# Nanobody substitutions against holo-[acyl-carrier-protein] synthase

The target is holo-[acyl-carrier-protein] synthase from Bacilli.

Target sequence: MKYMINGLGTDIIEIERIQSVNKDDRLARRILSDEELAKYMSIKNTERKLEYLAGRFAGKEAYAKALGTGIGALNFKHIEILNDDDGKPYIVNTNSLISISHSKQYATATVIIMSDN

Starting nanobody, numbered sequentially like the target rather than by an antibody scheme: QLQLVESGGGLVQPGGSLRLSCAASGFTIDDLKMAWVRQPHGKGLEYIATILVLLGNTWYSDSVKGRFTISRDNAKNTLYLQMNSLKPEDTAMYYCARLDPSSSSPVIDYKGQGTQVTVSS

Predicted starting complex, target first:
Amino acid sequence: MKYMINGLGTDIIEIERIQSVNKDDRLARRILSDEELAKYMSIKNTERKLEYLAGRFAGKEAYAKALGTGIGALNFKHIEILNDDDGKPYIVNTNSLISISHSKQYATATVIIMSDN
Amino acid sequence: QLQLVESGGGLVQPGGSLRLSCAASGFTIDDLKMAWVRQPHGKGLEYIATILVLLGNTWYSDSVKGRFTISRDNAKNTLYLQMNSLKPEDTAMYYCARLDPSSSSPVIDYKGQGTQVTVSS
């Protein structure tokens, strides 16, 4: 089987910037799927909640960049990023690879979109 | 009562510039995805620019990329479109639009009445 890379996207975001726009969980409710939001709400530590949200935002942004398709075509709530049994992130119903990392100040994500056979 | 009021259109020569404004009332734009769309006479709607207002992330269609800039002023609850290097092909009715965050497709939730842009010698 041969892999063809159809897209590559990366994003980096300051966690403080995410915090500043997420009063009363506004950003989270705007961009997270129902399952992602349930996970977000289950996180008790405030710093870890913001890391989760920032990572998901960076992941969705990286995915949008990797697609490179039409303006306004993507609804971030429907770009669903979950974790497998090993804790590795994946984008539901896509043929893609995603990696998410963070430091205390930043979250970053990289997405590779692969071709189907 | 929700309103989007576009302004700033007009007649301009090729190579010219215009700045469109969209004043929103009845809702706050700062946690929504907003768009500029255009409709040339007798043709369908074309999405040309979007912005995730809260964080300022933007996307542009290839037909306008590098020439048009979407922006906002959250304090004025207003969206802008700076149009440079205008071409006759940019002649259209221009609409400001709010996008439905609950739809998997890019569905317009609400659209203003539009402002006409005509690029002609």

All structures and outcomes here are computed predictions, and none has been measured.

## 1. D100S

What happens when the binder's Asp100 gives up its negative charge through D100S?

Result: Predicted affinity decreases, so the starting nanobody remains the working design. Asp100 only grazes the target's loop residue Asn75, and the serine variant cannot be placed reliably on the target. So faint a contact does not explain the loss.

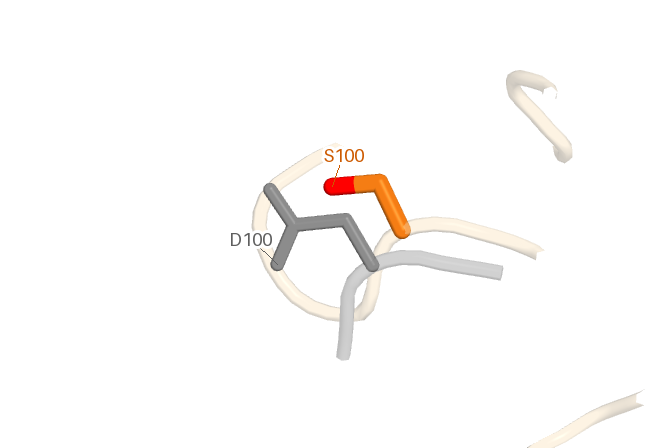
D100S, with the old side chain gray and the new one orange; target residues, blue in these close-ups, are too distant to appear here. These views use one predicted model apiece and draw its polar contacts as dashes; the text follows the consensus of the predictions, so the two can differ.

## 2. L54F

How does an aromatic ring fare in place of the binder's Leu54?

Result: L54F is disfavored by the calculation and is dropped. Leu54 rests against Val21 and Leu27, nonpolar residues in the helical part of the target. With phenylalanine, no dependable arrangement of the complex emerges. Both side chains are hydrophobic, so the ring's size or flat shape may be the difficulty.

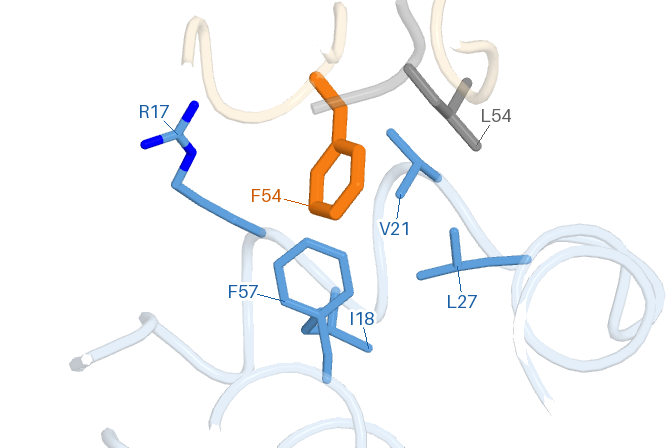
L54F beside target residues Arg17, Ile18, Val21, Leu27 and Phe57.

## 3. P101T

What does exchanging the binder's rigid Pro101 for threonine do?

Result: P101T is predicted to weaken binding, and proline stays. The backbone of Pro101 hydrogen-bonds to target Asn75, whereas the variant's placement is uncertain. Proline restricts backbone rotation and may hold this loop in a shape suited to that bond.

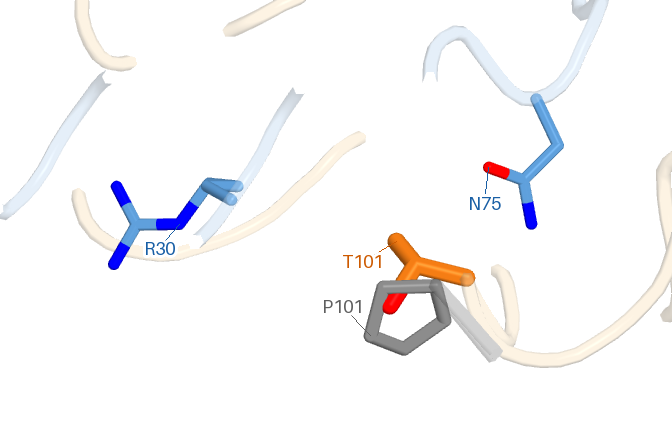
P101T with target residues Arg30 and Asn75.

## 4. S103Y

Serine and tyrosine both carry a hydroxyl, so how do they compare at binder position 103?

Result: S103Y is inferior by the score and is set aside. Ser103 uses its backbone to hydrogen-bond with target Asn75 and His78. The tyrosine variant yields no trustworthy complex. Where the main chain approaches the target so closely, a bulky ring may be hard to accommodate.

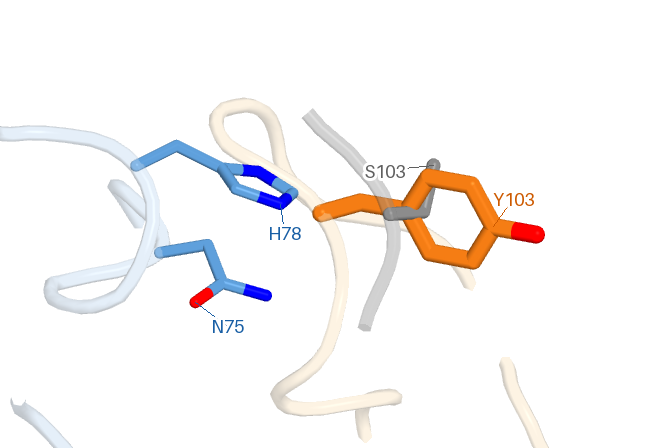
S103Y near Asn75 and His78 of the target.

## 5. P106Y

What if tyrosine replaces the binder's Pro106?

Result: With P106Y, predicted affinity decreases, and the working design is unchanged. Pro106 lies against Gly72 and Ala73 in a target loop, but where tyrosine would settle is unresolved. Those target residues offer little besides backbone, a surface that a compact proline plausibly fits better.

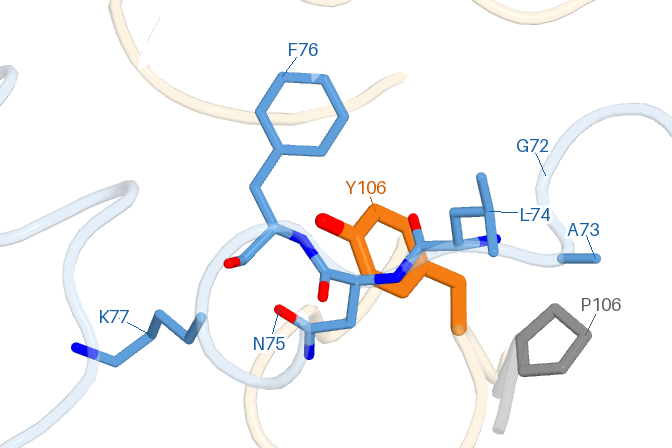
P106Y laid onto the earlier design's pose, with the target stretch from Gly72 to Lys77.

## 6. L55W

How does the interface respond when the binder's Leu55 grows into tryptophan?

Result: L55W is predicted to diminish binding, so leucine is retained. Leu55 nestles among target Arg17, Val21, Leu27 and Phe57, while its backbone hydrogen-bonds to Arg17. The variant has no well-defined docking position. Leucine may already fill this largely nonpolar recess, leaving too little room for an indole.

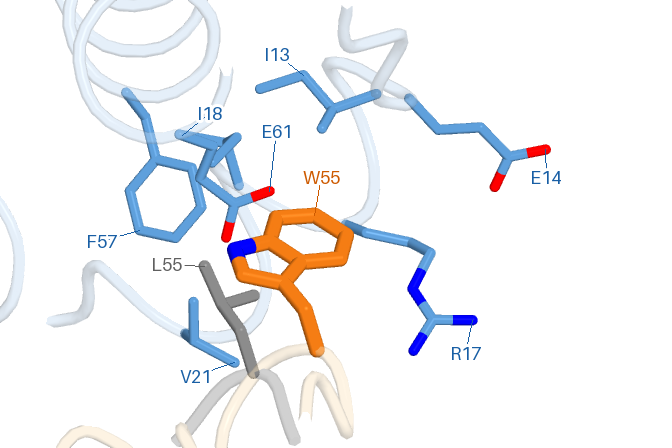
L55W among target residues including Arg17, Val21, Phe57 and Glu61.

## 7. W59I

What follows from shrinking the binder's Trp59 to isoleucine?

Result: The calculation disfavors W59I, and it is not kept. Trp59 spans the target's helical Glu61 and loop residue Ile71. With isoleucine, the modelled complex becomes unreliable. A shorter, branched side chain probably cannot cover the same surface, however hydrophobic it is.

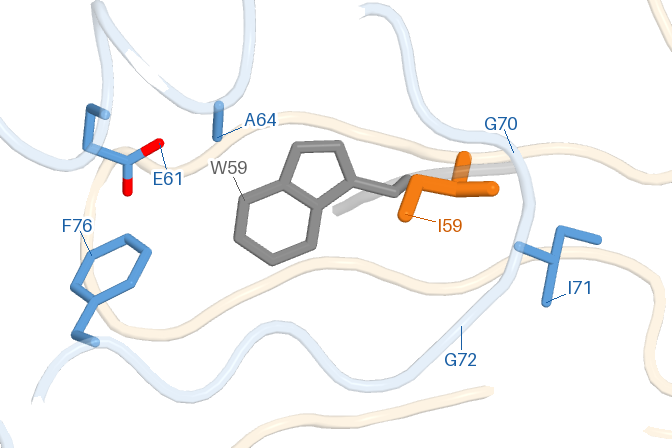
W59I with target residues including Glu61, Ile71, Gly72 and Phe76.

## 8. L99P

What is the effect of putting proline in place of the binder's Leu99?

Result: L99P leaves predicted affinity about the same, and the working design keeps leucine. Neither residue touches the target consistently. Farther along the binder loop, the backbone bond from Ser103 to target Asn75 disappears, which suggests that this particular bond is dispensable.

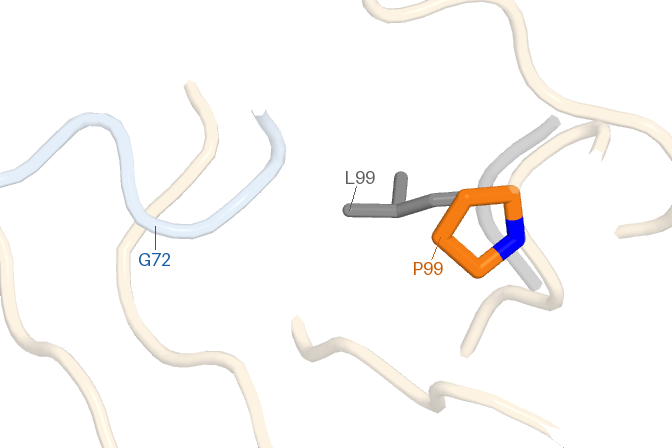
L99P with the target's Gly72.

## 9. N57R

How does a long, positively charged arginine compare with the binder's Asn57?

Result: N57R is roughly level by the score and is not adopted. Asn57 hydrogen-bonds to target Glu61. Arginine could in principle form a salt bridge there, but the variant's geometry is too uncertain to show one, so the tie deserves caution.

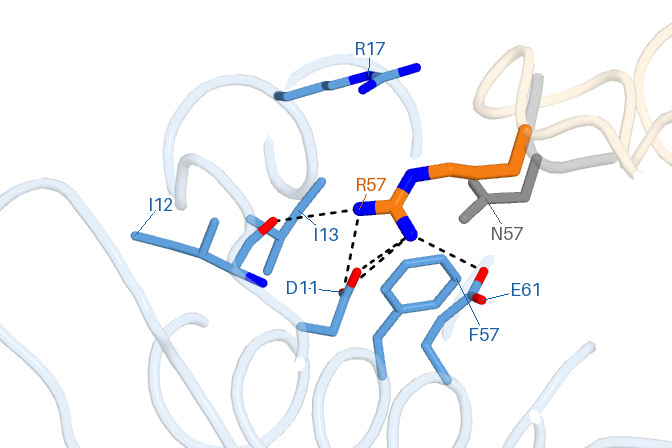
N57R near target residues including Asp11, Arg17, Phe57 and Glu61.

## 10. L54H

What does histidine, a polar ring, do in place of the binder's Leu54?

Result: Predicted affinity decreases with L54H, which is discarded. Leucine's contacts with target Val21 and Leu27 give way to a complex that cannot be modelled with confidence. Since phenylalanine also loses here, the patch seems to prefer a branched aliphatic side chain to either ring.

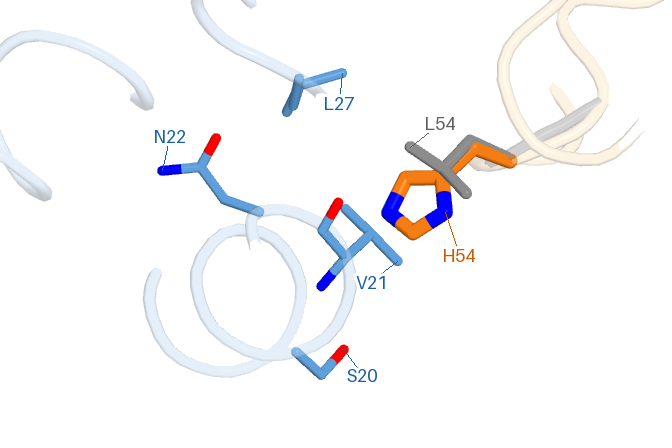
L54H laid onto the earlier design's pose, beside target Ser20, Val21, Asn22 and Leu27.

## 11. S103T

How much does one added methyl group matter at the binder's Ser103?

Result: S103T is predicted to weaken binding, so serine remains. Its backbone bonds to target Asn75 and His78 cannot be confirmed in the variant, whose placement is doubtful. Threonine and tyrosine are both larger than serine, suggesting tight space or a backbone shape that serine adopts more easily.

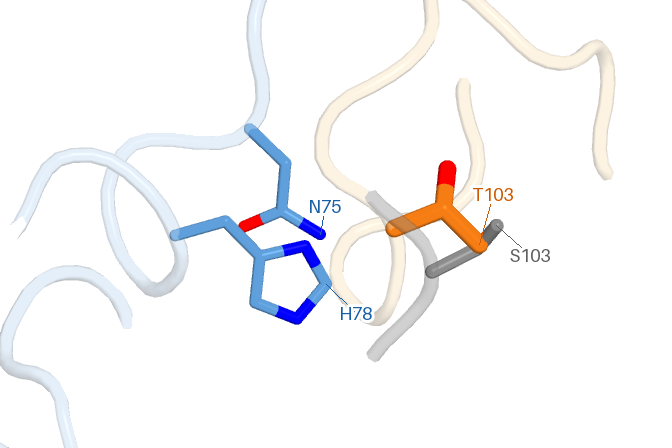
S103T alongside target Asn75 and His78.

## 12. G56A

What happens when the binder's Gly56 acquires a side chain?

Result: G56A is inferior by the score, and glycine is kept. Gly56 just brushes target Arg17, and the alanine variant finds no convincing fit. That contact explains little, though glycine may permit a turn that positions the neighboring Leu54 and Leu55 of the binder.

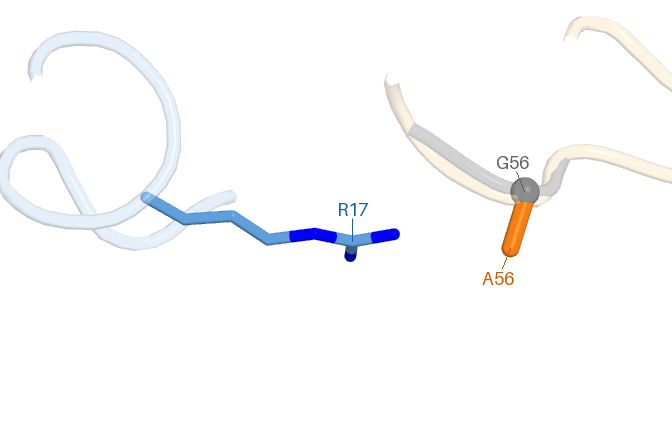
G56A next to the target's Arg17.

## 13. K33Q

How does neutral glutamine fare in place of the binder's Lys33?

Result: Predicted affinity increases, and K33Q enters the working design. Lysine and glutamine both hydrogen-bond to the backbone of target Leu74, so that contact does not explain the gain. Perhaps glutamine keeps the bond while avoiding a positive charge near the target's Arg30.

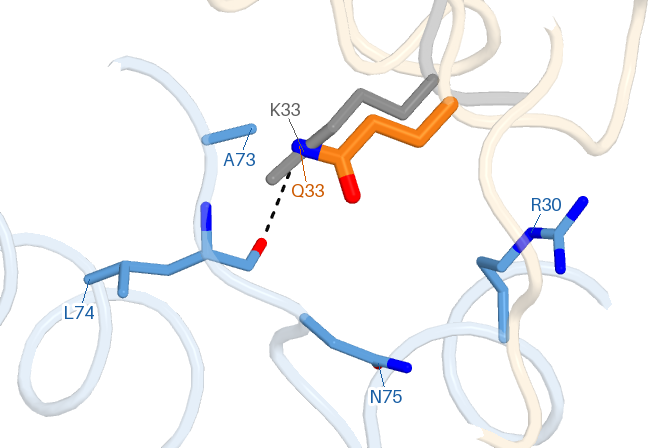
K33Q with target residues Arg30, Ala73, Leu74 and Asn75.

## 14. D100S

What does D100S do in a binder that carries Gln33?

Result: It is predicted to boost binding greatly and joins K33Q in the working design. Asp100 by now makes a backbone hydrogen bond to target Asn75, and Ser100 preserves it.

The contacts change elsewhere. Binder Gln33 gains a hydrogen bond to the backbone of target Phe76, while binder Leu52 and Asp62 meet target Ile31 and Thr69, respectively. Binder Ser103 loses its bond to target Asn75, and binder Pro106 leaves target Ala73. The smaller, uncharged serine may let the interface settle differently.

The same substitution is disfavored in round 1, and only K33Q separates the two backgrounds. Its predicted effect therefore depends on the residue at position 33.

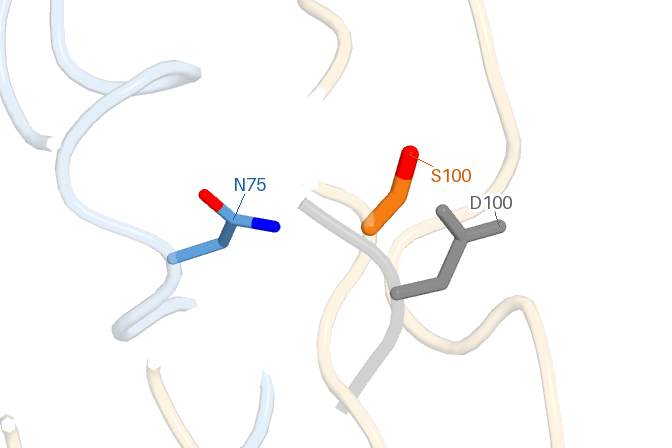
D100S beside the target's Asn75.

## 15. V107Y

What comes of replacing the binder's Val107 with tyrosine?

Result: V107Y is disfavored by the calculation and is left out. The backbone of Val107 hydrogen-bonds to target Asn75, whereas Tyr107 merely skims target Ala73. The larger ring may shift the main chain away from its partner without adding useful packing.

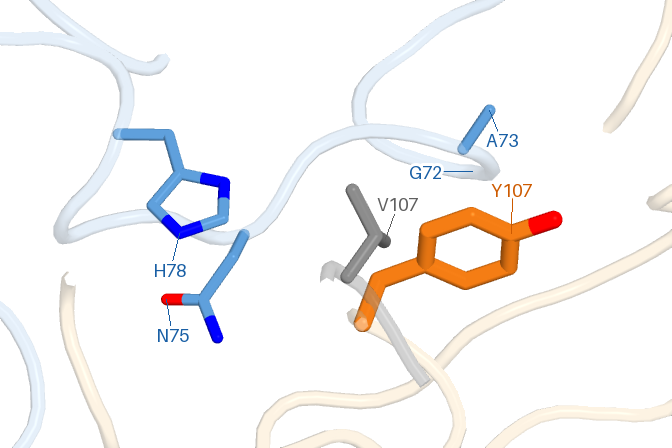
V107Y with target Gly72, Ala73, Asn75 and His78.

## 16. L99I

Does the position of a side-chain branch matter at the binder's Leu99?

Result: Predicted affinity is essentially unchanged by L99I, so leucine stays. In this background, either residue leans on target Asn75. Binder Thr50 and Leu52 gain contacts with target Ile71 and Phe76, respectively. Meanwhile, binder Trp59 and Asp62 part from target Leu74 and Thr69, and binder Ser102 loses its backbone bond to target His78. These changes apparently cancel.

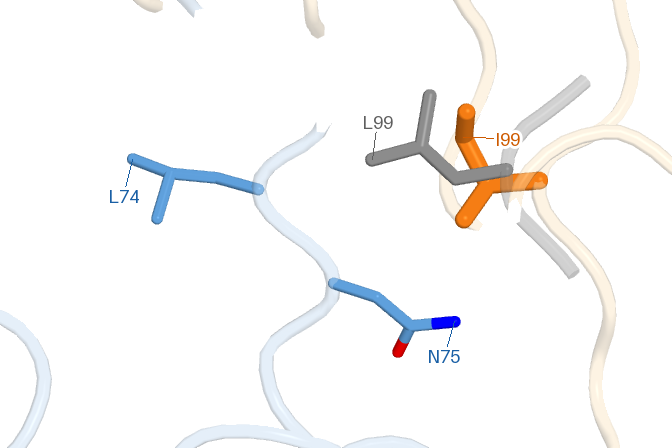
L99I near target Leu74 and Asn75.

## 17. P106L

How does a flexible, hydrophobic leucine compare with the binder's Pro106?

Result: P106L is predicted to diminish binding sharply, and proline is retained. Pro106 now has only a glancing contact with target His78. Leucine sits against target Ala73 and Leu74, and binder Ser104 gains a backbone bond to target His78.

However, binder Gln33 loses its bond to the backbone of target Phe76, and binder Tyr47 and Asp62 separate from target Gly72 and Thr69. Together with P106Y, this suggests that proline's compact shape and hold on the loop matter more than extra local contact.

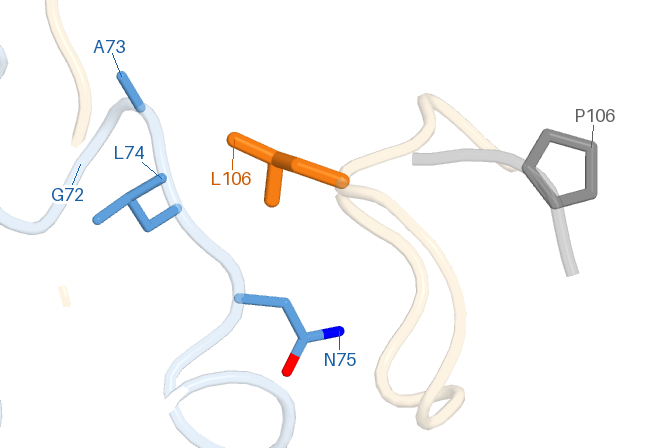
P106L with the old binder laid onto the new pose, beside target Gly72, Ala73, Leu74 and Asn75.

## 18. D31I

What happens when the binder's acidic Asp31 becomes isoleucine?

Result: Predicted affinity decreases steeply, and D31I is rejected. Asp31 hydrogen-bonds through its backbone to target Arg30, while the variant cannot be positioned with any assurance. In the starting design, Asp31 also forms a salt bridge with target Arg26, so a nonpolar residue is probably a poor match for this positive patch.

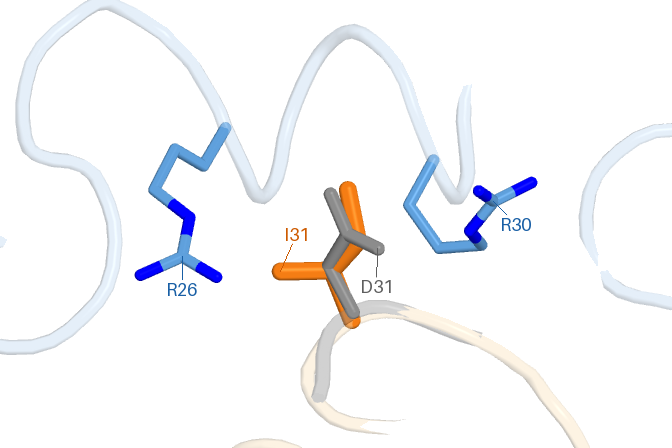
D31I laid onto the earlier design's pose, with target Arg26 and Arg30.

## 19. L32E

What does a negatively charged glutamate do in place of the binder's Leu32?

Result: L32E is predicted to strengthen binding and is carried into the working design. Both residues make only marginal contact with target Arg30. Binder Gln33 now hydrogen-bonds to the backbone of target Ala73 and trades its bond to target Phe76 for packing against that residue. Binder Tyr47 moves from target Gly72 to Leu74, and binder Leu52 loses touch with target Ile31. Longer-range attraction to the target's arginines may contribute, but the contacts do not settle the cause.

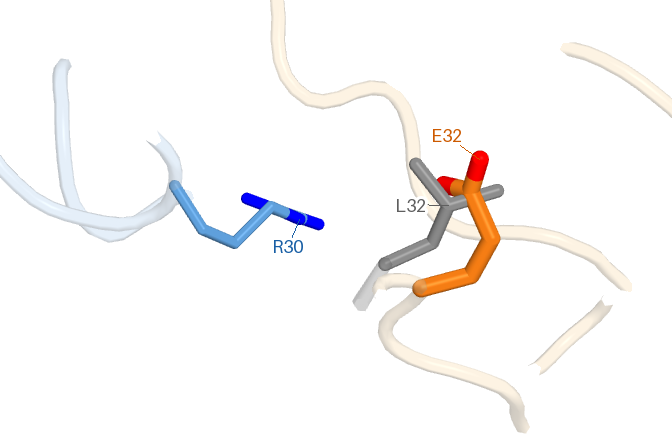
L32E near the target's Arg30.

## What the predictions favor

The best design overall is L32E + K33Q + D100S, which is far superior to the start by the score and has a confidently predicted interface.

Final sequence: QLQLVESGGGLVQPGGSLRLSCAASGFTIDDEQMAWVRQPHGKGLEYIATILVLLGNTWYSDSVKGRFTISRDNAKNTLYLQMNSLKPEDTAMYYCARLSPSSSSPVIDYKGQGTQVTVSS

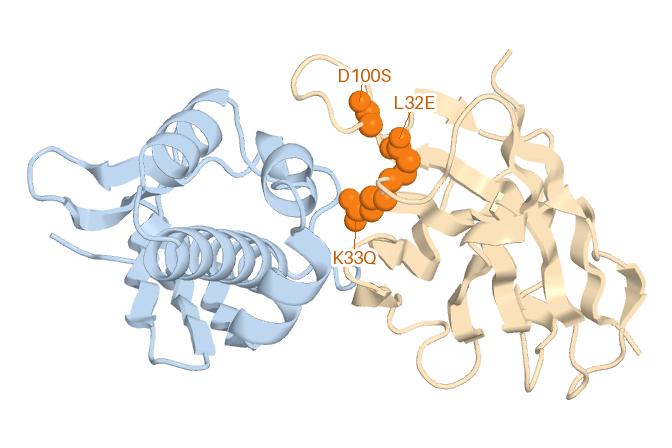
The whole final complex, with the target pale blue, the binder pale orange and the side chains that differ from the start as orange spheres.

Against the target's helices, the predictions favor leucines at binder positions 54 and 55, which together cover target Val21, Leu27 and Phe57, with glycine following at 56. The binder's broad Trp59 links target Glu61 to Ile71, Gly72 and Phe76. Near target Arg26 and Arg30, the favored binder surface is acidic or neutral and polar: Asp31 for its salt bridge, glutamate at 32 and glutamine at 33.

Along the target loop, the predictions favor small residues that bond through the main chain. The binder's Ser100 and Ser102 reach target Asn75, and its Ser103 reaches the nearby helical His78, with prolines at 101 and 106 probably maintaining the shape. Serine at 100 is favored only once Gln33 is present. Binder Tyr47, Leu99 and Val107 gather around target Leu74, and position 99 tolerates the alternatives tried.

The calculations argue against rings at binder positions 54 and 55, added bulk at 56, 103 or 107, a smaller side chain at 59, replacing either proline, and a hydrophobic residue at 31.